# Side-chain replacements in a minibinder for an HTH LytTR-type domain

The target is an HTH LytTR-type domain-containing protein from Spirosomataceae.

Target sequence: MKANIHLGARTSASSHEIIKLEAQDNYTLVHFIDGRKLLSSTTLGTLEKRLQPFRFFRTNRSTVINLDYLDFFTVHYFTGNTLKTSKKNPKDIYLSRRREAAFAACVNA

Starting binder sequence: EKKVKFTVDGKEVEFNTNAVYLVKDVLFVFVKFDGRPVMVQMPAYVDKDGNLKADVNYAKVKGPGYQLTDKELVKKVASAVLEEVKRNVQ

Structure prediction before any mutation:
Amino acid sequence: MKANIHLGARTSASSHEIIKLEAQDNYTLVHFIDGRKLLSSTTLGTLEKRLQPFRFFRTNRSTVINLDYLDFFTVHYFTGNTLKTSKKNPKDIYLSRRREAAFAACVNA
Amino acid sequence: EKKVKFTVDGKEVEFNTNAVYLVKDVLFVFVKFDGRPVMVQMPAYVDKDGNLKADVNYAKVKGPGYQLTDKELVKKVASAVLEEVKRNVQ
Repeated sequence: MKANIHLGARTSASSHEIIKLEAQDNYTLVHFIDGRKLLSSTTLGTLEKRLQPFRFFRTNRSTVINLDYLDFFTVHYFTGNTLKTSKKNPKDIYLSRRREAAFAACVNA
Repeated sequence: EKKVKFTVDGKEVEFNTNAVYLVKDVLFVFVKFDGRPVMVQMPAYVDKDGNLKADVNYAKVKGPGYQLTDKELVKKVASAVLEEVKRNVQ
């Protein structure tokens, strides 16, 4: 059974409808699998806590992804080269150094 | 923005044309299959004439806690989705 998560902006959705969340200034941009986007004033950290019972993973300071759709993403491990982050494809996910071990544990379980 | 609906073996398939992605030689289509959200994926590219080419023999249909294991049904779903993408998405 799908459980609804309150996303702010008077919106609730099933975890299965969400592909990723991105911090955007003082807002969180929620990306849905059907291509819709929701700009919420609820912070990424707050939404991450609400998504804790589900298979979401915080990859870095600004991004949480739905591991149920991991095949969609291209995950880039930390390289130390900040200039590469200036060119972004929405499927490209950048993993911070401190998240690497946790990510490996999640995807190998 | 356009919703596409059809059936495969009596099961309803629906997707939004905004939920179609071609990235790094893989076509991803997020669909509702028999009421369940799934990602249909298959190797694909656009040739120099602008035609979408894909290989349904290597398709996968999977979603949260779910993967369609019936290989013949996977091919049917992938083929039907591909046909509708070609018709509706350019």

All structures and outcomes here are computed predictions, and experiments might show something different.

## p.Ala19Glu + p.Tyr21Gln + p.Phe28Tyr + p.Gly65Gln

What happens when three loop positions and one strand position in the binder become more polar? The candidate underperforms badly in silico, so the starting design remains the parent sequence.

Originally, binder Ala19 rests against target Asp34, Tyr21 against target Phe72, and Phe28 against target Asp71 and Phe72, while Gly65 makes no lasting contact. The candidate cannot be placed reliably on the target, and no single replacement can be blamed.

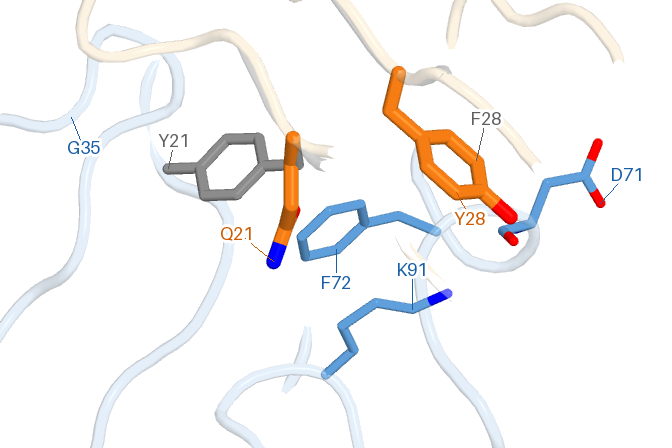
Replacements p.Tyr21Gln + p.Phe28Tyr are overlaid on the earlier pose, with old side chains gray, new ones orange, and target Gly35, Asp71, Phe72 and Lys91 blue. Dashes in these pictures mark polar contacts in a single prediction; some don't hold up in repeat predictions, and the text doesn't count them.

## p.Pro37Trp

How does tryptophan compare with proline in the binder's fourth strand? It is expected to help, and the replacement is carried forward.

Binder Pro37 touches only target His16, whereas Trp37 also reaches target Glu17 and Ile33. The broad indole ring probably covers surface that proline is too small to reach.

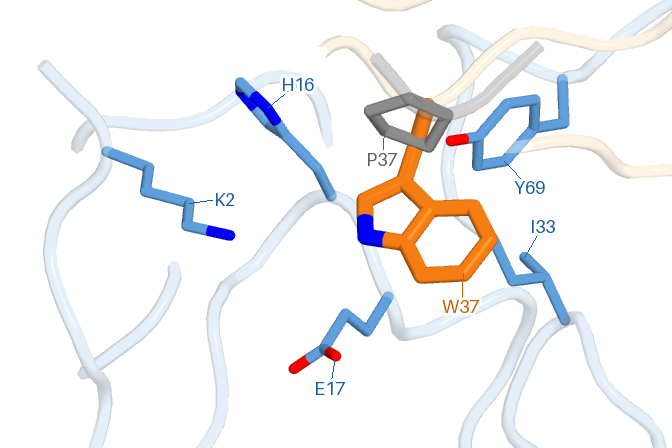
Replacement p.Pro37Trp appears with target His16, Glu17 and Ile33.

## p.Ala19Asp

What does an acid do at binder loop position 19? It makes the candidate far less likely to bind, by the model, and alanine stays.

Binder Ala19 lies against target Asp34, and with aspartate there, no dependable binding arrangement emerges. The spot may be too tight for anything larger than a methyl group, and repulsion between the two acids could add to the cost.

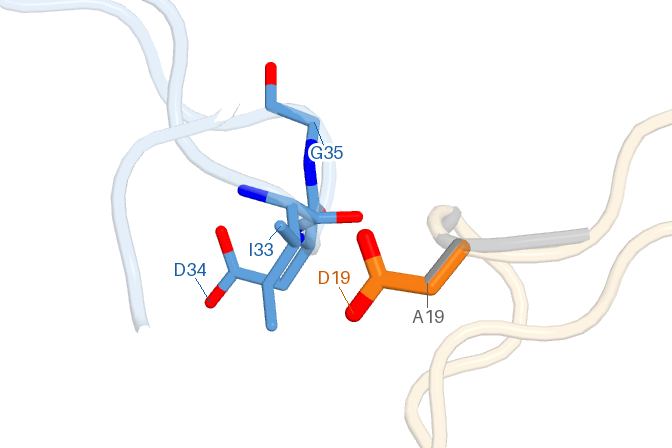
Replacement p.Ala19Asp is overlaid on the earlier pose beside target Ile33, Asp34 and Gly35.

## p.Asn16Arg + p.Ala19Lys + p.Phe28Tyr + p.Met39Gln

What if the binder gains two positive charges and two more polar strand residues? The set is expected to hurt greatly and is dropped.

In the parent sequence, Asn16 grazes target Asp34 and Ala19 sits against it. Binder Phe28 and Met39 share target Phe72, also meeting target Asp71 and Tyr69 respectively. Positive charges near an aspartate look attractive, but the candidate yields no trustworthy complex in which to check such pairing.

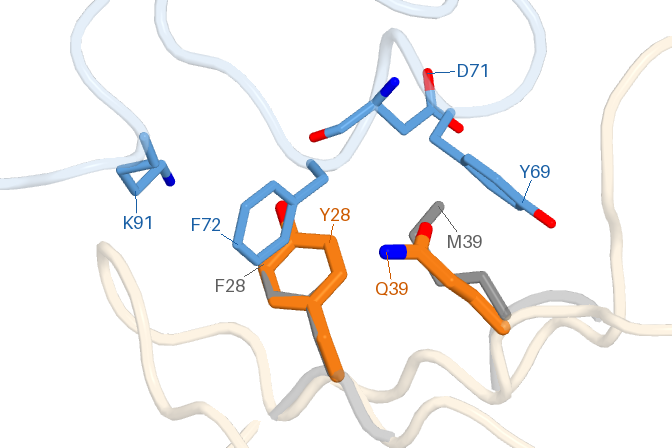
Replacements p.Phe28Tyr + p.Met39Gln are overlaid on the earlier pose near target Tyr69, Asp71 and Phe72.

## p.Asn16Arg

How does the arginine in the binder's second strand fare alone? It underperforms in silico, so asparagine is retained.

Where binder Asn16 only brushes target Asp34, Arg16 presses against it and forms a salt bridge. These contacts do not explain the loss, which shows that an added charge pair need not improve a design.

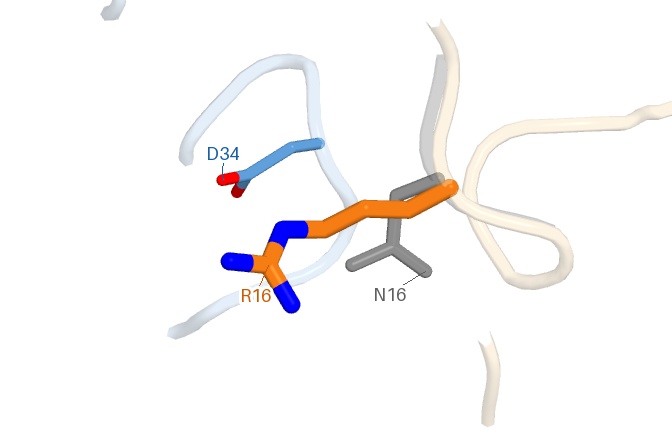
Replacement p.Asn16Arg is shown beside target Asp34.

## p.Asn18Thr

Does exchanging one small polar residue for another matter at binder loop position 18? This candidate outperforms the parent sequence in silico and takes its place.

Binder Asn18 skims target Asp34 and Gly35, while Thr18 makes a hydrogen bond to the backbone of that aspartate. Turning a loose touch into a defined bond plausibly accounts for the gain.

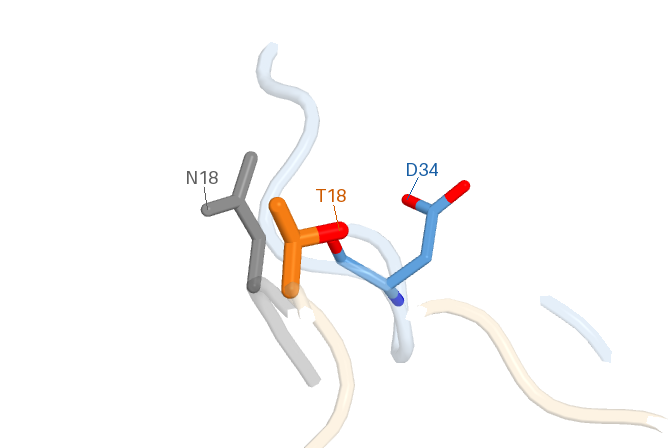
Replacement p.Asn18Thr is drawn with target Asp34.

## p.Phe28Pro + p.Trp37Phe + p.Met39Tyr + p.Lys62Ser

What comes of changing four binder strand residues together? By the model, binding becomes much less likely, and none is kept.

In the parent sequence, Phe28 meets target Asp71 and Phe72, Trp37 covers target His16, Glu17 and Ile33, Met39 touches target Tyr69, and Lys62 forms a salt bridge with target Asp71. The candidate's placement is uncertain. Proline could disrupt its strand, since it lacks a backbone amide hydrogen, but its effect is not isolated.

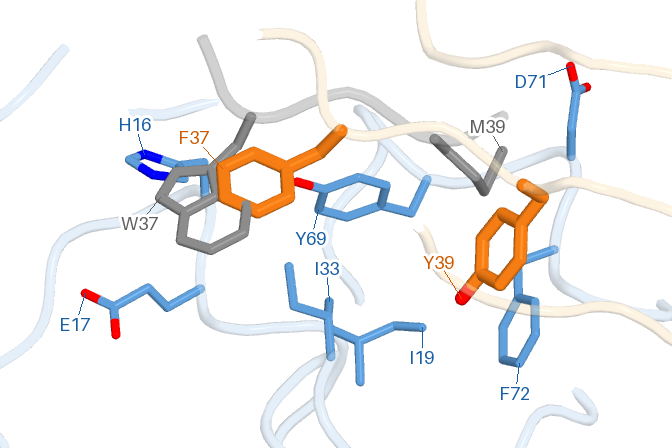
Replacements p.Trp37Phe + p.Met39Tyr appear with target His16, Glu17, Ile33, Tyr69 and Phe72.

## p.Asn16Gln + p.Val23Leu + p.Phe30Met + p.Lys62Arg

What if each replacement keeps its broad chemical class? The combination is expected to hurt severely, leaving the parent sequence unchanged.

Binder Phe30, in the third strand, nestles among target Ile19, Ile33, Tyr69 and Phe72. Binder Asn16, Val23 and Lys62 meet target Asp34, Lys91 and Asp71 respectively. No reliable complex is predicted afterward. Methionine may fill the hydrophobic patch less well than a ring, though any of the four could contribute.

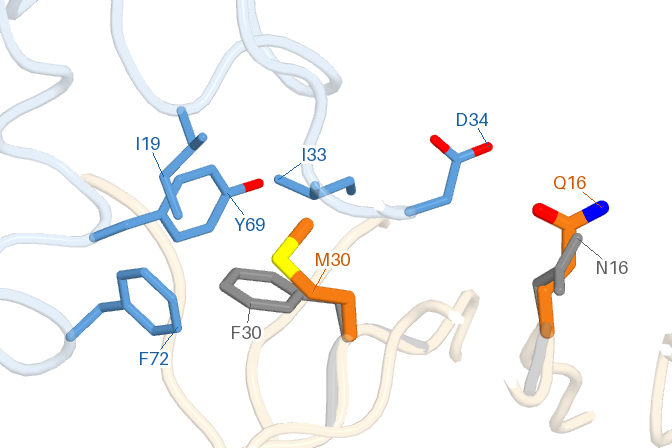
Replacements p.Asn16Gln + p.Phe30Met are overlaid on the earlier pose with target Ile19, Ile33, Asp34, Tyr69 and Phe72.

## p.Thr18Met + p.Tyr21Glu + p.Lys24Ser + p.Trp37Gln

How does the binder respond to three loop replacements and a glutamine at position 37? It underperforms by a wide margin in silico, and the set is discarded.

Binder Met18 loses threonine's hydrogen bond to target Asp34. Binder Glu21 still meets target Phe72 but lacks tyrosine's hydrogen bonding to the target backbone at Ile33 and Gly35. Binder Ser24 gives up a faint touch on target Thr74, Gln37 retains only target Ile33, and even the unchanged Ala19 leaves target Asp34. These losses probably add up.

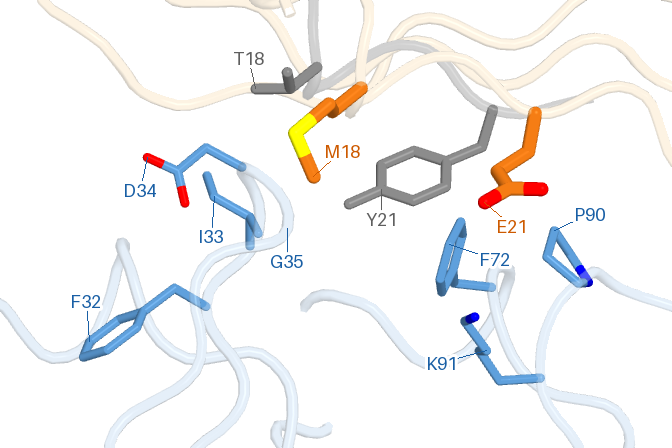
Replacements p.Thr18Met + p.Tyr21Glu are shown with target Ile33, Asp34, Gly35 and Phe72.

## p.Ala19Tyr + p.Lys24Arg + p.Phe28Leu + p.Gln41His

What follows when the binder gains rings at positions 19 and 41, loses one at 28, and takes arginine at 24? The candidate is far less likely to bind, by the model, and is set aside.

Beforehand, binder Gln41 hydrogen-bonds to target Asp71, Phe28 lies on target Asp71 and Phe72, and Lys24 grazes target Thr74. The new contacts cannot be established. Crowding between binder Tyr19 and target Asp34 is one possible cause.

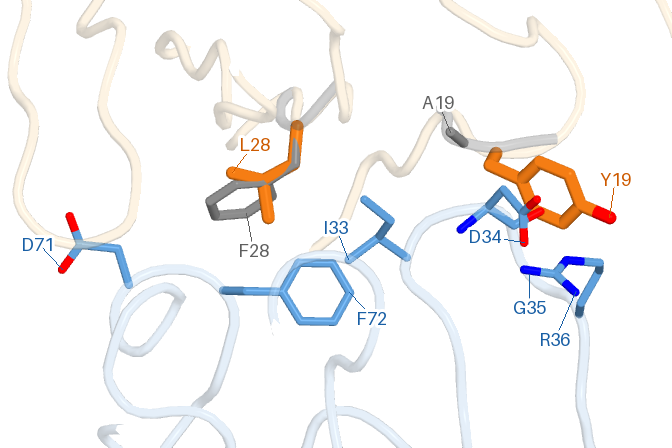
Replacements p.Ala19Tyr + p.Phe28Leu are overlaid on the earlier pose near target Asp34, Asp71 and Phe72.

## p.Val26Pro

What does proline do at binder loop position 26? It performs about level with the parent sequence in silico and is not adopted.

Binder Val26 has no stable target contact, and Pro26 just brushes target Lys91. Nearby, binder Tyr21 gains contact with target Pro90, Val23 reaches target Asn89, and Asp25 forms a backbone hydrogen bond with target Lys91. The added contacts bring no clear predicted benefit.

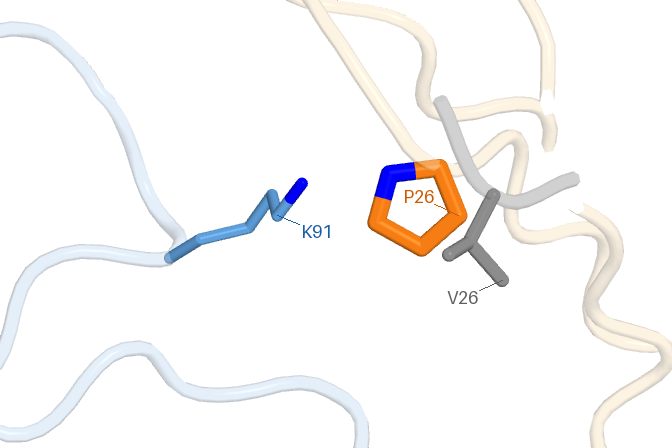
Replacement p.Val26Pro appears beside target Lys91.

## p.Gln41Met

How does methionine compare with glutamine in the binder's fourth strand? The replacement is expected to hurt, so the parent sequence stands.

Both side chains lie against target Asp71, but only glutamine hydrogen-bonds to it. Losing that bond is the likely cost, at least with these neighboring binder residues.

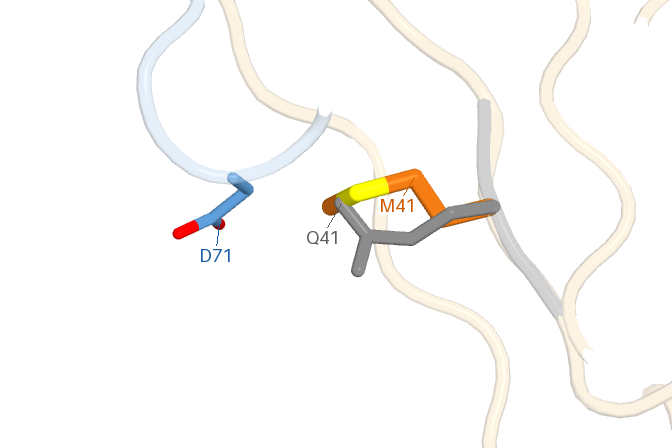
Replacement p.Gln41Met is shown by target Asp71, with the old binder overlaid on the new pose.

## p.Tyr21Phe + p.Val26Pro + p.Phe28Val + p.Gln41Met

What if the previous two replacements join phenylalanine at binder position 21 and valine at 28? This candidate is more likely to bind, by the model, and becomes the parent sequence.

Binder Phe21 gives up tyrosine's hydrogen bonding to the target backbone but keeps target Phe72 and adds target Ile19 and Pro90, all suitable partners for a nonpolar ring. Binder Val28 keeps target Phe72 while releasing Asp71, which binder Met41 touches without a hydrogen bond.

Binder Pro26 and Lys24 now make backbone hydrogen bonds with target Lys91, and binder Val23 and Lys24 settle against target Asn89. Meanwhile, binder Trp37 loses target His16 and Glu17.

Since p.Val26Pro alone is neutral and p.Gln41Met alone underperforms, the gain may come from the other two replacements or from the way all four fit together.

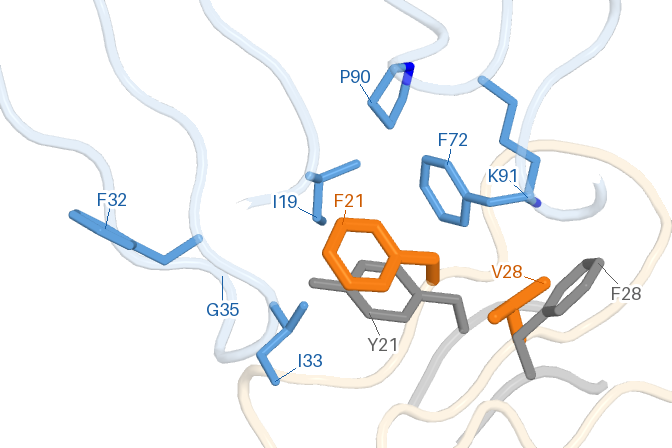
Replacements p.Tyr21Phe + p.Phe28Val appear with target Ile19, Phe72, Pro90 and Lys91.

## p.Ala19His + p.Leu22Thr + p.Lys24Phe + p.Val28Ile

How do three binder loop replacements fare alongside a slightly larger residue at 28? They underperform heavily in silico and are not kept.

Binder His19 only grazes target Asp34, and the unchanged Thr18 loses its hydrogen bond there. Binder Phe24 loses lysine's contacts with target Asn89 and Lys91, although Val23 picks up the latter. Binder Ile28 still meets target Phe72, and position 22 still has no steady contact. The pattern suggests that the loop sits less snugly.

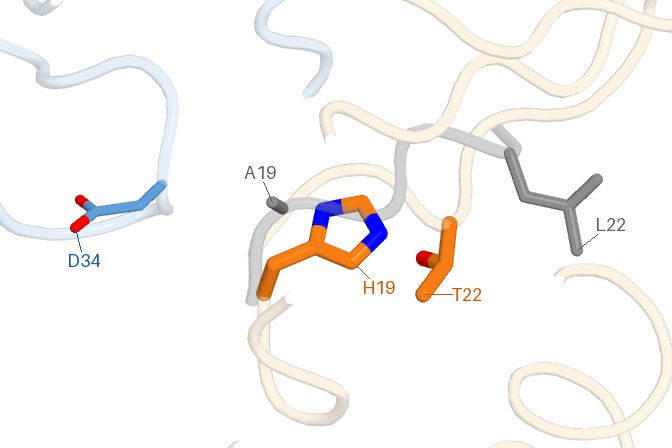
Replacements p.Ala19His + p.Leu22Thr are shown with target Asp34, with the old binder overlaid on the new pose.

## p.Lys24Tyr + p.Pro26Glu + p.Phe30Tyr + p.Pro64Phe

What results from adding two tyrosines and replacing two prolines in the binder? The changes are expected to hurt a great deal, and the parent sequence is retained.

Before the change, binder Lys24 and Pro26 make backbone hydrogen bonds with target Lys91, Phe30 fills the hydrophobic patch, and loop residue Pro64 rests on target His16, Asp68 and Tyr69. Afterward, no credible placement emerges. A buried hydroxyl at 30 or altered loop shapes could be responsible.

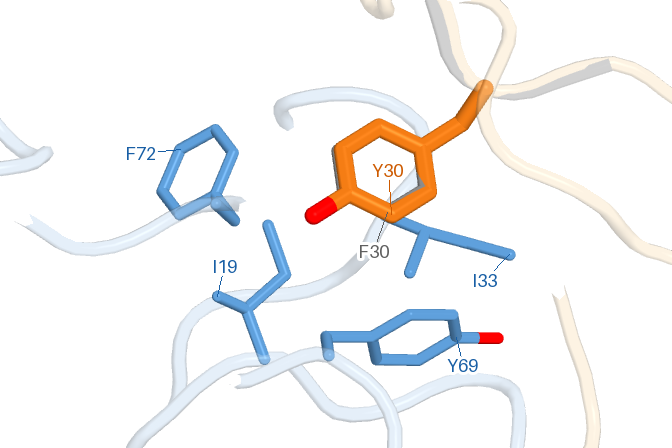
Replacement p.Phe30Tyr is overlaid on the earlier pose among target Ile19, Ile33, Tyr69 and Phe72.

## p.Phe21Asp + p.Met41Glu + p.Lys53Phe + p.Pro64Ser

How does a more negatively charged binder fare? This one is much less likely to bind, by the model, and is dropped.

One acid replaces the binder ring that meets target Ile19, Phe72 and Pro90, and another replaces the methionine beside target Asp71. Binder Pro64 also lines the interface, whereas Lys53, in the sixth strand, has no lasting target contact. Charge burial and repulsion are plausible costs, but there is no dependable complex to confirm either.

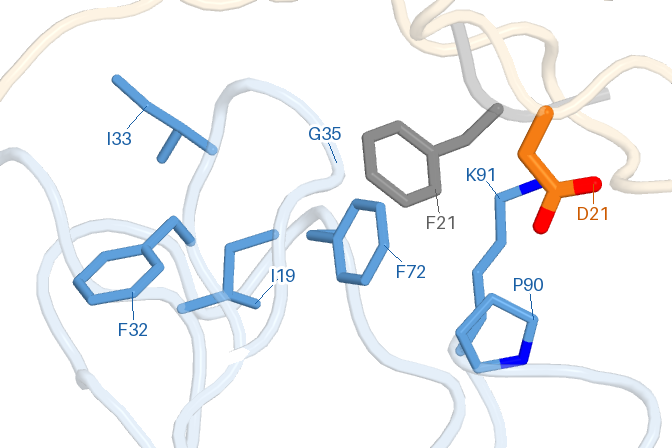
Replacement p.Phe21Asp is overlaid on the earlier pose near target Ile19, Phe72 and Pro90.

## p.Phe21Leu + p.Val28Ile + p.Met41Asn + p.Lys62Arg

What about three conservative replacements plus asparagine at binder position 41? In silico, the candidate underperforms sharply, so nothing is carried forward.

In the parent sequence, Phe21 and Val28 share target Phe72, while Met41 and Lys62 share target Asp71. The candidate's position on the target is unresolved. Exact side-chain shape may matter here, though the individual effects cannot be separated.

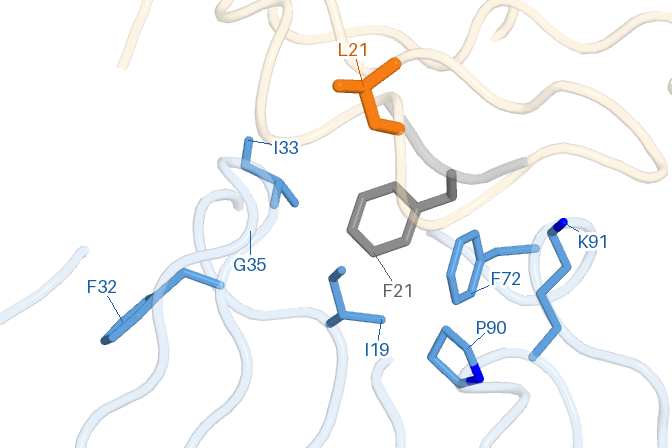
Replacement p.Phe21Leu is overlaid on the earlier pose beside target Ile19, Phe72 and Pro90.

## p.Gln67His

Does histidine make a difference at binder loop position 67? It is expected to leave binding about the same, and glutamine stays.

Neither residue makes a steady contact with the target, which probably explains the indifference.

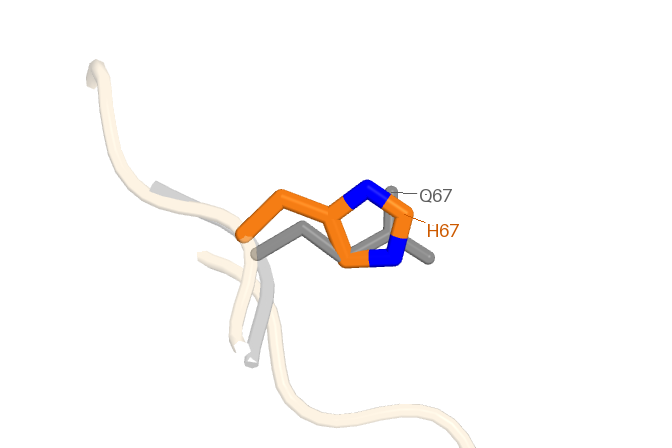
Replacement p.Gln67His is shown with no target residue near enough to draw.

## What the target wants from a binder

The best design overall carries p.Asn18Thr + p.Tyr21Phe + p.Val26Pro + p.Phe28Val + p.Pro37Trp + p.Gln41Met. It far outperforms the starting design in silico, and its interface is predicted with confidence.

Final binder sequence: EKKVKFTVDGKEVEFNTTAVFLVKDPLVVFVKFDGRWVMVMMPAYVDKDGNLKADVNYAKVKGPGYQLTDKELVKKVASAVLEEVKRNVQ

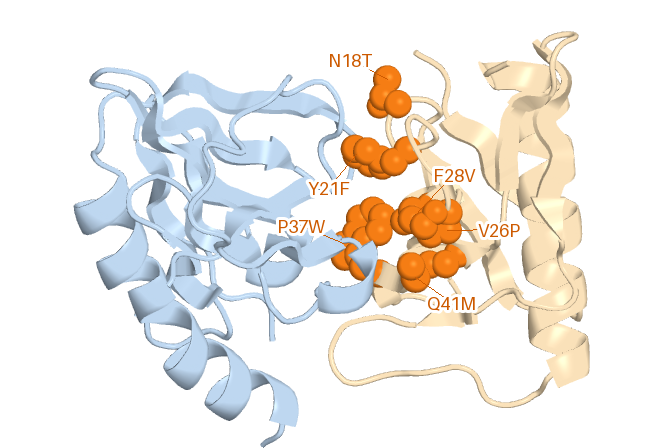
The whole final complex shows the target in pale blue and the binder in pale orange, with side chains that differ from the start as orange spheres.

The predictions favor a hydrophobic binder face over target Ile19, Ile33, Tyr69 and Phe72. Phenylalanines at binder positions 21 and 30 form its center, flanked by Val28, Met39, Pro64 and the large Trp37. Of these, only the tryptophan shows its benefit in isolation.

Around that face, they favor binder Thr18 bonding to the backbone of target Asp34, with a small alanine at binder position 19. The best design also lays binder Val23 and Lys24 against target Asn89, and links binder Lys24 and Pro26 to target Lys91 through backbone hydrogen bonds. Target Asp71 pairs with the binder's positive Lys62 and touches its Met41, a residue favored only in combination.

The predictions argue against aspartate at binder position 19 and arginine at 16. With less certainty, because the replacements come in groups, they also disfavor other charged or bulky residues at 19, polar residues or leucine at 21, and giving up phenylalanine at 30.